The binder covers a patch of holo-ACP synthase from Betaproteobacteria where helices and a connecting loop present leucines and aromatic rings, bordered by acidic and basic side chains. It is a helical minibinder of 63 residues, and it starts out meeting this surface mainly through its first helix.

Target sequence: MKFNSKKLDDRERIGRMTSTGISLVPRRHIKHKLRGRSQTDNTQKSMSRHGNLIGHGLDVVDVAEFSRLLRLPACAFLDRYFTESELFAAGEGVTRTERLAGRFAIKEAVLKALCIGWGDGVSFTDVEVITHTTGAPSVVLHRKLEDLQRERHIAGWLVSSSHTDVVAVGSAIAFGM

Starting binder: MTEEEREEEQREVLDWFLERWEEYRRNGYGSPDSEEVRELLEEAADALYNGDLPRAARILEQI

The two are predicted to dock like this:
């Protein structure tokens, strides 16, 4: 049985091309993970709550495709992408798949904003999405990503997600001190 | 094969599938091979859904 991607192929393949995140660093030519691009002089800038914009990412997830992945055998699939806290916050019910897809999209958006890929000591659970009582998401970066955001002088993240029954989107903006 | 060994093999093939799916998503639409890769991923997912790990592995080798 195919993924329900046939519907996506007719419409969302083109939309997926337009959903590529925009980064302050060219995406294709910076995949070699430029570390050490320092903003050591930022102490002269305004120290407002949301300082310089450092990066931006956007991601779109096909809900039907994501739903089929959630049904694959082995509970280890969920552990690959989500912490226990994220799974609990997604809850149960008819929109669980869309909420998980939105969290996945936020994680992808964060990595796009950093211009790095998964692997090499970076896993999906190194970006943890916190859902506040208002429903608004925030992120905490762990392990290697915690070190990377410090090296890049990232003070924090603004993230958002939204969904229909067809697509989930995630957006992430890194800001400096 | 023990049940533990079977479960570990299943996880290994699933992880392999997910790595290819993640790469496909990131390299995505516009790649010269994107439609062929998508079709292979659909066939591999079907094999995984049916528990046919040898078939899933053979398909993944083509990606």
């Amino acid at each position: 049985m195919k993924f329900n991607s046939k519907k996506l192929d007719d419409r969302e393949r083109i939309g997926r091309m337009t959903s590529t995140g925009i980064s302050l660093v060219p995406r294709r030519h910076i995949k070699h993970k430029l570390r050490g691009r320092s903003q050591t002089d930022n102490t002269q800038k305004s120290m407002s709550r949301h300082g310089n914009l450092i990066g931006h990412g956007l991601d779109v997830v096909d809900v039907a495709e994501f739903s089929r992945l959630l049904r694959l055998p082995a509970c280890a699939f969920l552990d690959r992408y989500f912490t226990e806290s994220e799974l609990f916050a997604a809850g149960e019910g008819v929109t669980r798949t869309e909420r998980l897809a939105g969290r996945f999209a936020i994680k992808e958006a964060v990595l796009k904003a950093l211009c790095i890929g998964w692997g090499d000591g970076v896993s999906f659970t190194d970006v943890e999405v916190i859902t506040h009582t208002t429903g608004a998401p925030s992120v905490v970066l762990h392990r290697k990503l915690e070190d990377l955001q410090r090296e890049r002088h990232i003070a924090g993240w603004l993230v958002s997600s939204s969904h229909t029954d067809v697509v989930a989107v995630g957006s992430a903006i890194a800001f400096g001190m | 094969m023990t049940e533990e060994e079977r479960e570990e093999e299943q996880r290994e093939v699933l992880d392999w599938f997910l790595e290819r799916w993640e790469e496909y998503r990131r390299n995505g639409y516009g790649s010269p091979d994107s439609e062929e890769v998508r079709e292979l991923l659909e066939e591999a997912a079907d094999a995984l859904y049916n528990g046919d790990l040898p078939r899933a592995a053979r398909i993944l080798e083509q990606i």

All structures and binding outcomes here are computed rather than measured. Each variant carries swaps in the binder and is compared with its parent, the best design so far.

The first variant is Phe17Tyr + Ala45Leu. Phe17, in the first helix, rests on target Leu69 and Leu72, while Ala45, in the second, grazes Leu72. Under these swaps, predicted affinity hardly moves, and the parent stays. The binder shifts, with Tyr17 keeping only target Leu69 and Leu45 reaching Arg68 and Leu72. One contact may simply replace another.

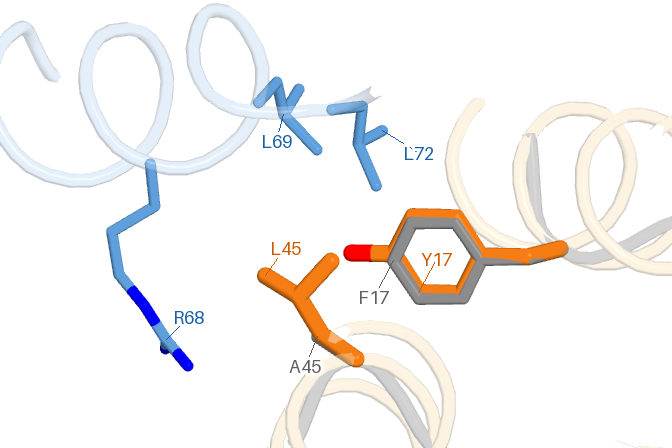
Phe17Tyr + Ala45Leu, with old side chains in gray, new ones in orange, and target Arg68, Leu69 and Leu72 in blue. Throughout, dashed lines are the polar contacts of just the one model drawn; the text counts only contacts that most of the models share.

Leu14Phe + Phe17Val alters two first-helix residues that share target Leu72, with Phe17 also covering Leu69. As I read the prediction, the pair is a large loss for binding. No reliable placement emerges. A bulkier residue at 14 and a shorter, branched one at 17 may fit the leucines poorly, though their effects cannot be separated.

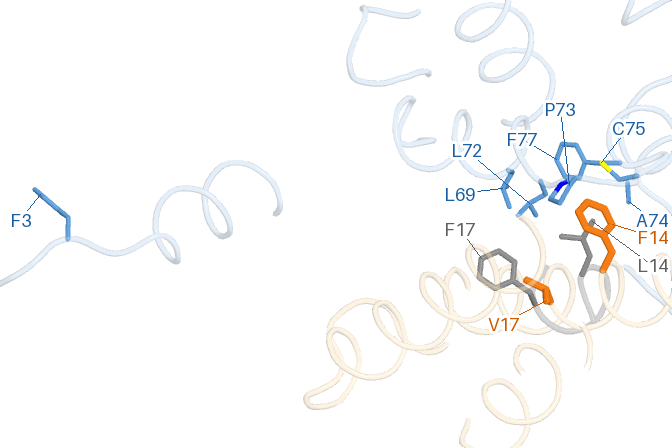
Leu14Phe + Phe17Val near target Leu69, Leu72, Pro73 and Phe77.

In Arg26Phe + Tyr29Arg, the old arginine forms a salt bridge with target Glu108, and the loop tyrosine has no lasting partner. Here the swaps keep modelled binding about steady and are not retained. In a shifted pose, Phe26 lies against target Lys112, Ile116 and Gly117. Arg29 pairs with target Asp59 and hydrogen-bonds to the Val60 backbone, but approaches the positive Lys112. Gains and costs plausibly cancel.

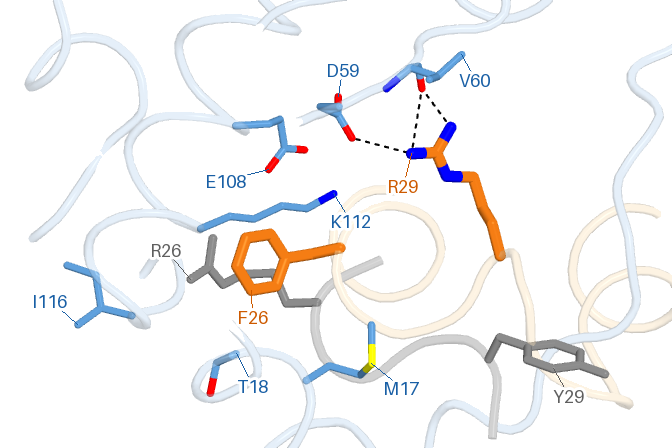
Arg26Phe + Tyr29Arg with target Asp59, Val60, Glu108, Lys112 and Ile116.

Arg25Glu + Tyr29Val changes the same loop tyrosine and a first-helix arginine that bridges target Asp59 and Glu108, bonds to the Val60 backbone and leans on Phe104. Applied to this binder, the pair is predicted to be strongly detrimental. The complex becomes uncertain, and a likely cause is a negative charge facing two target carboxylates.

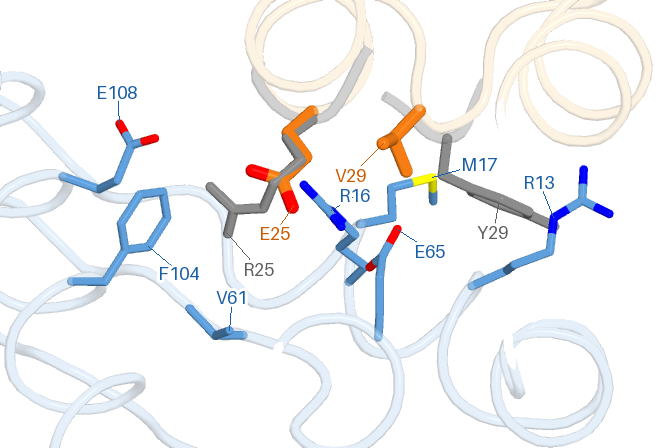
Arg25Glu + Tyr29Val overlaid on the parent's pose, near target Glu65, Phe104 and Glu108.

Glu35Leu + Arg38Ser replaces two second-helix residues with no regular target contact. Under this pair, computed affinity stays about level, leaving the parent in place. Neither new residue engages the target. The pose moves and binder Arg26 loses its bridge to target Glu108, which suggests that this bridge is dispensable.

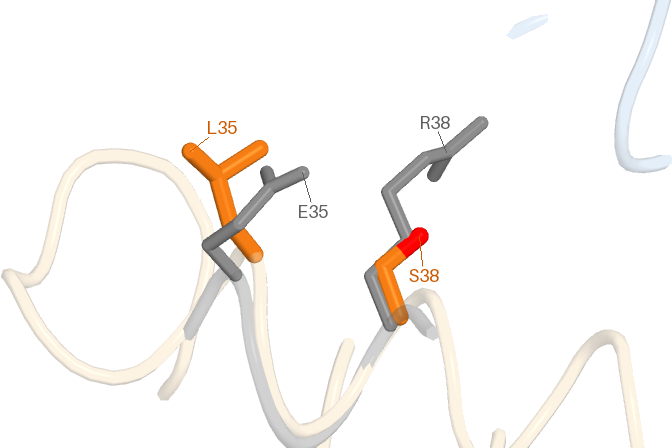
Glu35Leu + Arg38Ser, with no target residue near enough to draw.

Glu35Asp + Tyr49Trp also concerns the second helix, where Glu35 is free of the target and Tyr49 brushes target Arg71 and Leu72. I see this as a predicted loss for binding. Trp49 settles against Arg71 as the binder shifts, so its contacts do not explain the decline. Aspartate's weaker preference for helices may contribute.

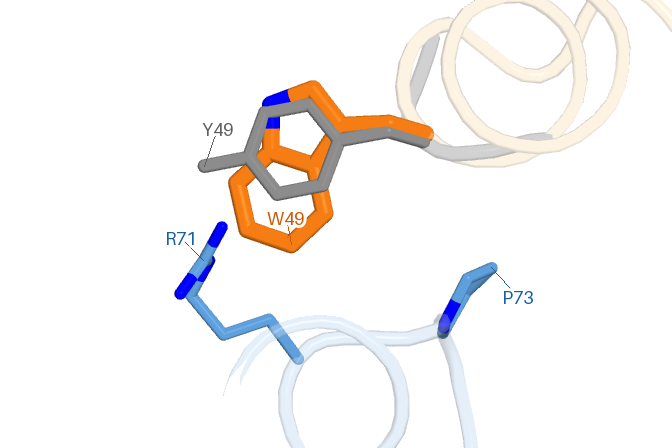
Tyr49Trp beside target Arg71 and Pro73.

Leu14Met + Arg25Tyr exchanges the leucine on target Leu72 and the arginine between target Asp59 and Glu108. Here the swaps lower predicted binding. Met14 adds target Pro73, while Tyr25 hydrogen-bonds to Asp59 and touches Val61, Phe104 and Glu108. In the altered pose, binder Arg26 gains target Trp118, but binder Leu18 and Trp21 lose target Tyr81 and Glu65, respectively. A neutral phenol probably cannot replace arginine's charge pairing.

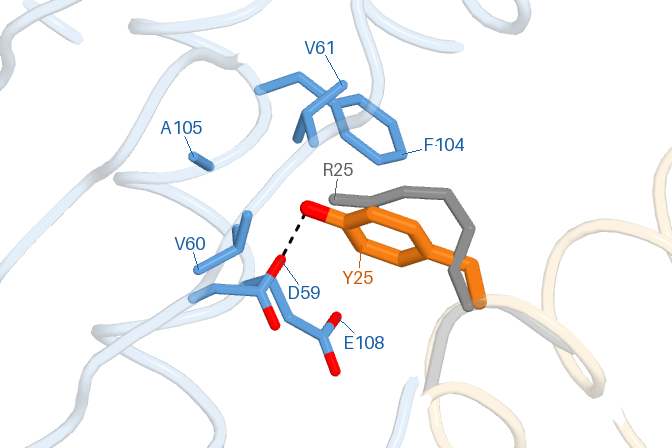
Arg25Tyr among target Asp59, Val61, Phe104 and Glu108.

Arg26Lys + Glu35Trp involves the binder's other bridge to target Glu108 and the unengaged Glu35. Applied to the parent, it is expected to be detrimental to binding. The model cannot place the variant with confidence. Since the Arg26 bridge disappears in other variants at no apparent cost, the contacts leave this result unexplained.

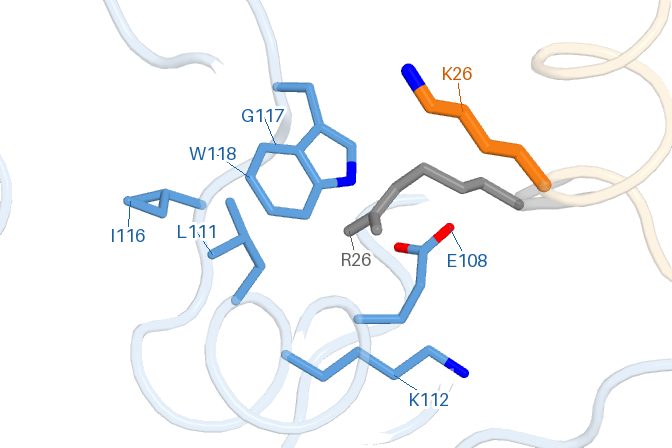
Arg26Lys near target Glu108, Lys112 and Trp118.

Leu18Ser + Glu22Asp lies along the first helix. Leu18 nestles among target Phe77, Arg80 and Tyr81, while Glu22 pairs with Arg80, hydrogen-bonds to Tyr81 and touches Phe124. Under these swaps, predicted affinity falls steeply, and no clear binding geometry remains. A small polar serine probably leaves the aromatic surface poorly covered, and the shorter acid may add to the cost.

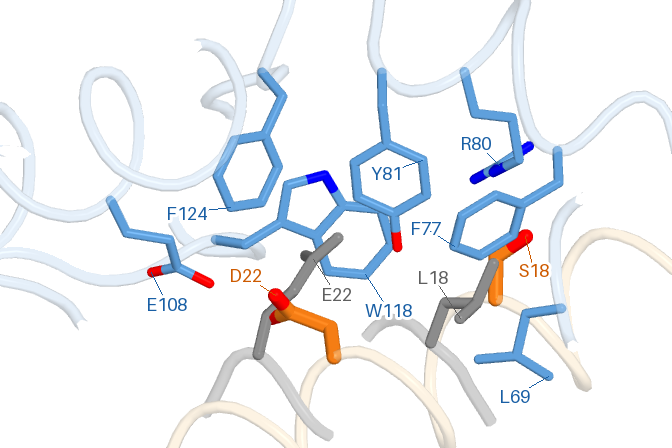
Leu18Ser + Glu22Asp with target Phe77, Arg80, Tyr81 and Phe124.

In Glu19Asp + Tyr29Arg, the first-helix glutamate only skims target Arg80, and the loop tyrosine lacks a stable contact. To my eye, the prediction is a gain for binding, and this variant becomes the parent. The binder repositions, forming salt bridges from Asp19 to target Arg80 and from Arg29 to target Glu65. Better charge matching is a plausible reason, but Arg29 brings no net gain alongside Phe26, and neither swap can take sole credit.

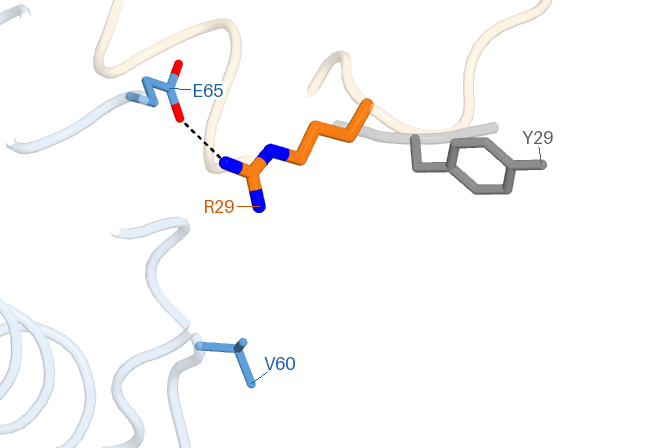
Tyr29Arg beside target Val60 and Glu65.

Arg20Lys + Glu22Asp is made on this new parent. Arg20 has no consistent partner, whereas Glu22 meets target Arg80, Tyr81 and Phe124. Here the pair lowers computed binding. Lys20 remains unengaged, and Asp22 preserves the salt bridge and hydrogen bond but loses Phe124. Glutamate's extra methylene seems useful for reach and packing.

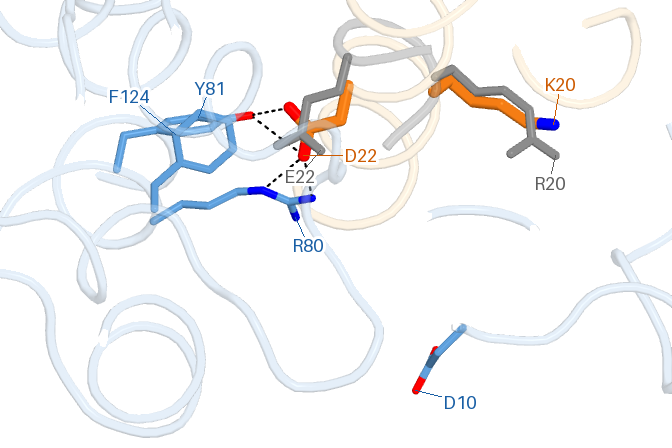
Arg20Lys + Glu22Asp with target Arg80, Tyr81 and Phe124.

Glu9Asp + Leu18Val combines a first-helix position lacking steady contacts with the leucine now seated on target Ala76, Phe77, Arg80 and Tyr81. These swaps are predicted to be highly detrimental to binding the target, and the variant has no dependable pose. Valine branches close to the backbone, which may suit both the site and the helix poorly, and Asp9 could weaken that helix further.

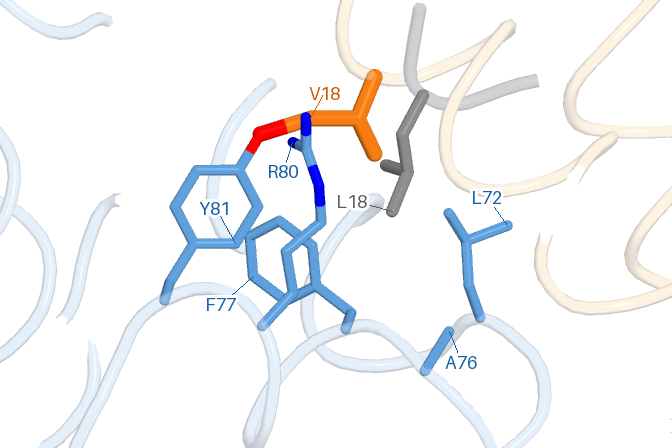
Leu18Val among target Ala76, Phe77, Arg80 and Tyr81.

Leu14Gln + Leu18Ala changes that same leucine and its neighbor a turn away, which covers target Leu72, Pro73 and Ala76. Under this pair, modelled affinity moves downward. The binder shifts and its Asn27 meets target Ile14. Gln14 hydrogen-bonds to the target's Pro73 backbone, and Ala18 retains only Phe77 and Arg80. Reduced nonpolar packing is the likely cost, perhaps softened by alanine's liking for helices.

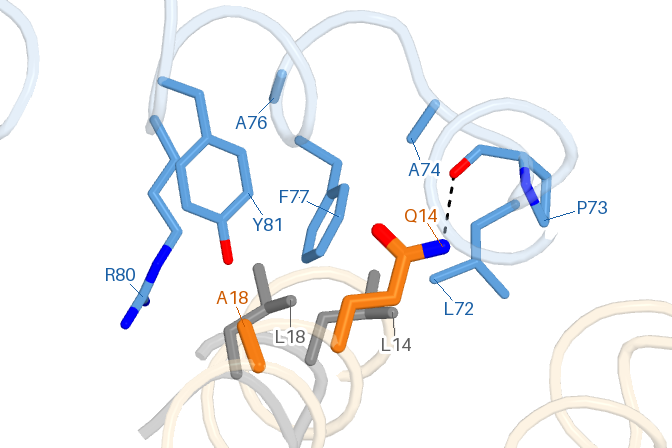
Leu14Gln + Leu18Ala near target Leu72, Pro73, Phe77 and Arg80.

Phe17Leu + Trp21Leu replaces two first-helix aromatics. Phe17 covers target Leu69 and Leu72, while Trp21 spans Leu69, Phe77, Tyr81 and Phe104 and hydrogen-bonds to Glu65. The way I see it, this is a large predicted loss for binding. The binder's position is unresolved. Leucine is hydrophobic but probably too small to stand in for these rings, especially the indole.

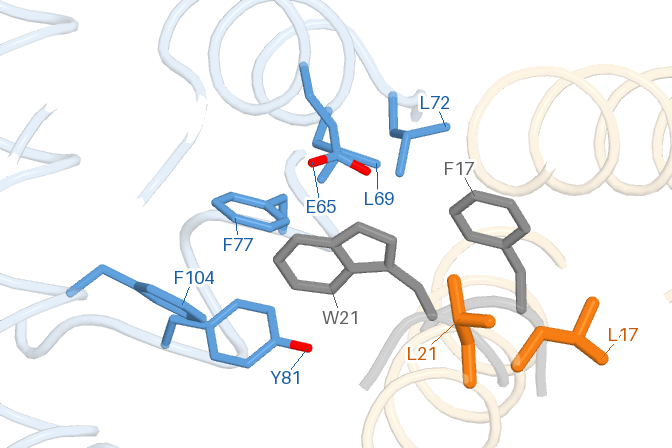
Phe17Leu + Trp21Leu overlaid on the parent's pose, with target Leu69, Leu72, Tyr81 and Phe104.

Glu9Leu + Pro54Gln alters the first and third helices at positions without persistent target contacts. Here the swaps leave predicted binding much the same, and the parent is kept. Neither replacement finds a partner, consistent with both lying outside the interface.

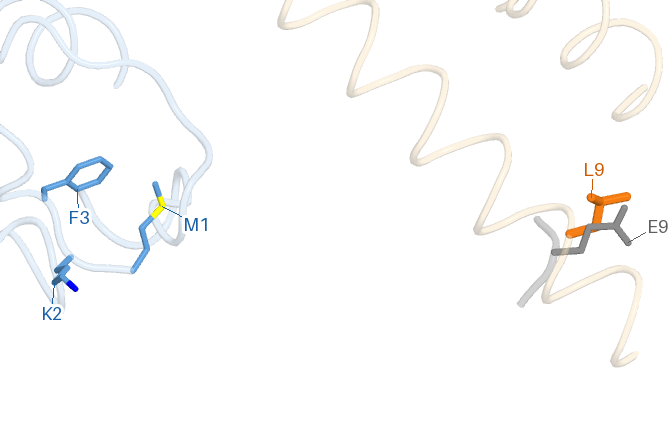
Glu9Leu near target Met1, Lys2 and Phe3.

Leu18Asp + Leu53Gly takes the leucine lying against target Ala76, Phe77, Arg80 and Tyr81, together with a third-helix leucine off the interface. Applied to this binder, the pair is predicted to be severely detrimental. No trustworthy arrangement appears. Burying a carboxylate against aromatic rings is probably costly even with Arg80 nearby, and glycine may loosen the binder's fold.

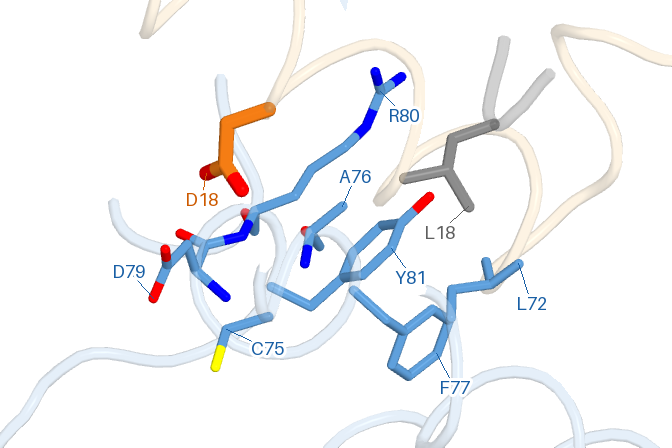
Leu18Asp overlaid on the parent's pose, among target Phe77, Asp79, Arg80 and Tyr81.

Met1Trp + Trp16Tyr changes the binder's N-terminus and a first-helix residue, neither in sustained contact with the target. Under these swaps, computed affinity drops sharply, and the docking is uncertain. Interface contacts offer no explanation, although Trp16 might support the binder's own structure.

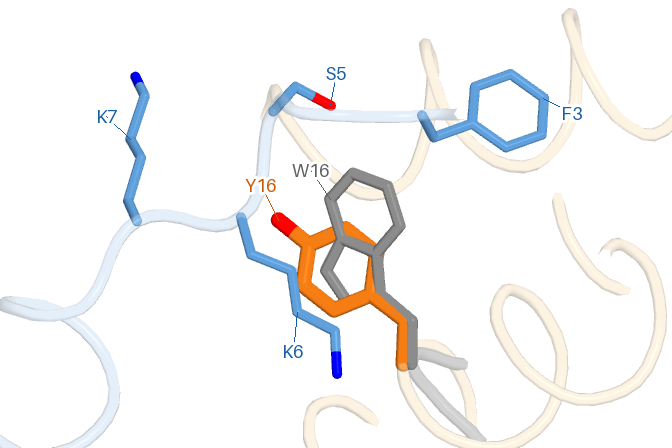
Trp16Tyr overlaid on the parent's pose, near target Phe3, Ser5, Lys6 and Lys7.

In Leu18Phe + Glu42Tyr, the leucine sits on target Ala76, Phe77, Arg80 and Tyr81, and the second-helix glutamate pairs with target Arg68. I read this as a large predicted gain for binding, and both swaps are kept. Phe18 holds the leucine's contacts and adds target Leu72. Tyr42 lies across target Glu65, Arg68 and Leu69, with a backbone hydrogen bond to Arg68.

As the pose adjusts, binder Gln10 reaches target Pro73, binder Arg38 meets target Glu65, and binder Arg29 nears the like-charged target Lys112. Binder Asp15 and Asp19 give up their bridges to target Arg80, and binder Arg25 loses its bond to the target's Val60 backbone. Broader aromatic packing seems to outweigh these costs, though each swap's share is unknown.

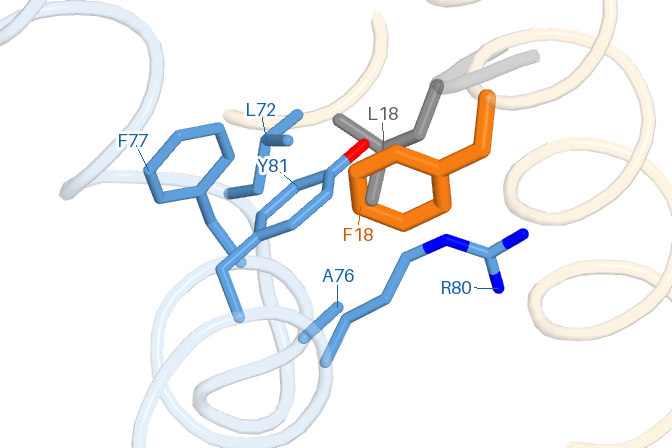
Leu18Phe among target Leu72, Ala76, Phe77, Arg80 and Tyr81.

The best design overall carries Leu18Phe + Glu19Asp + Tyr29Arg + Glu42Tyr. It is predicted to bind far better than the starting binder, with a confidently modelled interface.

Final binder: MTEEEREEEQREVLDWFFDRWEEYRRNGRGSPDSEEVRELLYEAADALYNGDLPRAARILEQI

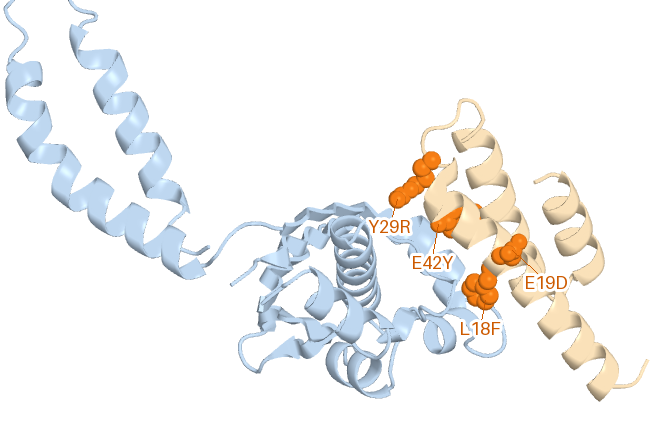
The whole final complex, with the target in pale blue, the binder in pale orange, and side chains that differ from the start as orange spheres.

The predictions favor a broad hydrophobic face on the binder's first helix. Leu14 and Phe17 cover the target around Leu69, Leu72 and Pro73, while binder Phe18 and Trp21 supply large rings for the surface formed by target Phe77, Tyr81 and Phe104. The second helix extends this face with Tyr42, supported by Leu48 and Tyr49 along target Arg71 to Pro73.

Around that core, they favor complementary charges with enough reach: glutamate at 22 for target Arg80 and Tyr81, and arginine at 25 for target Asp59 and Glu108. In the final model, binder Arg29, Arg38 and Asp46 add bridges to target Asp59, Glu65 and Arg68, respectively. The bridges from binder positions 15, 19 and 26 appear more expendable.

Because the swaps come in pairs, the cautions are inferences. The predictions argue against small, polar or beta-branched residues at 18, replacing the rings at 17 and 21 with aliphatic side chains, shortening Glu22, and removing the positive charge at 25. They also advise care away from the interface, since a residue with no target contact is not necessarily free to change.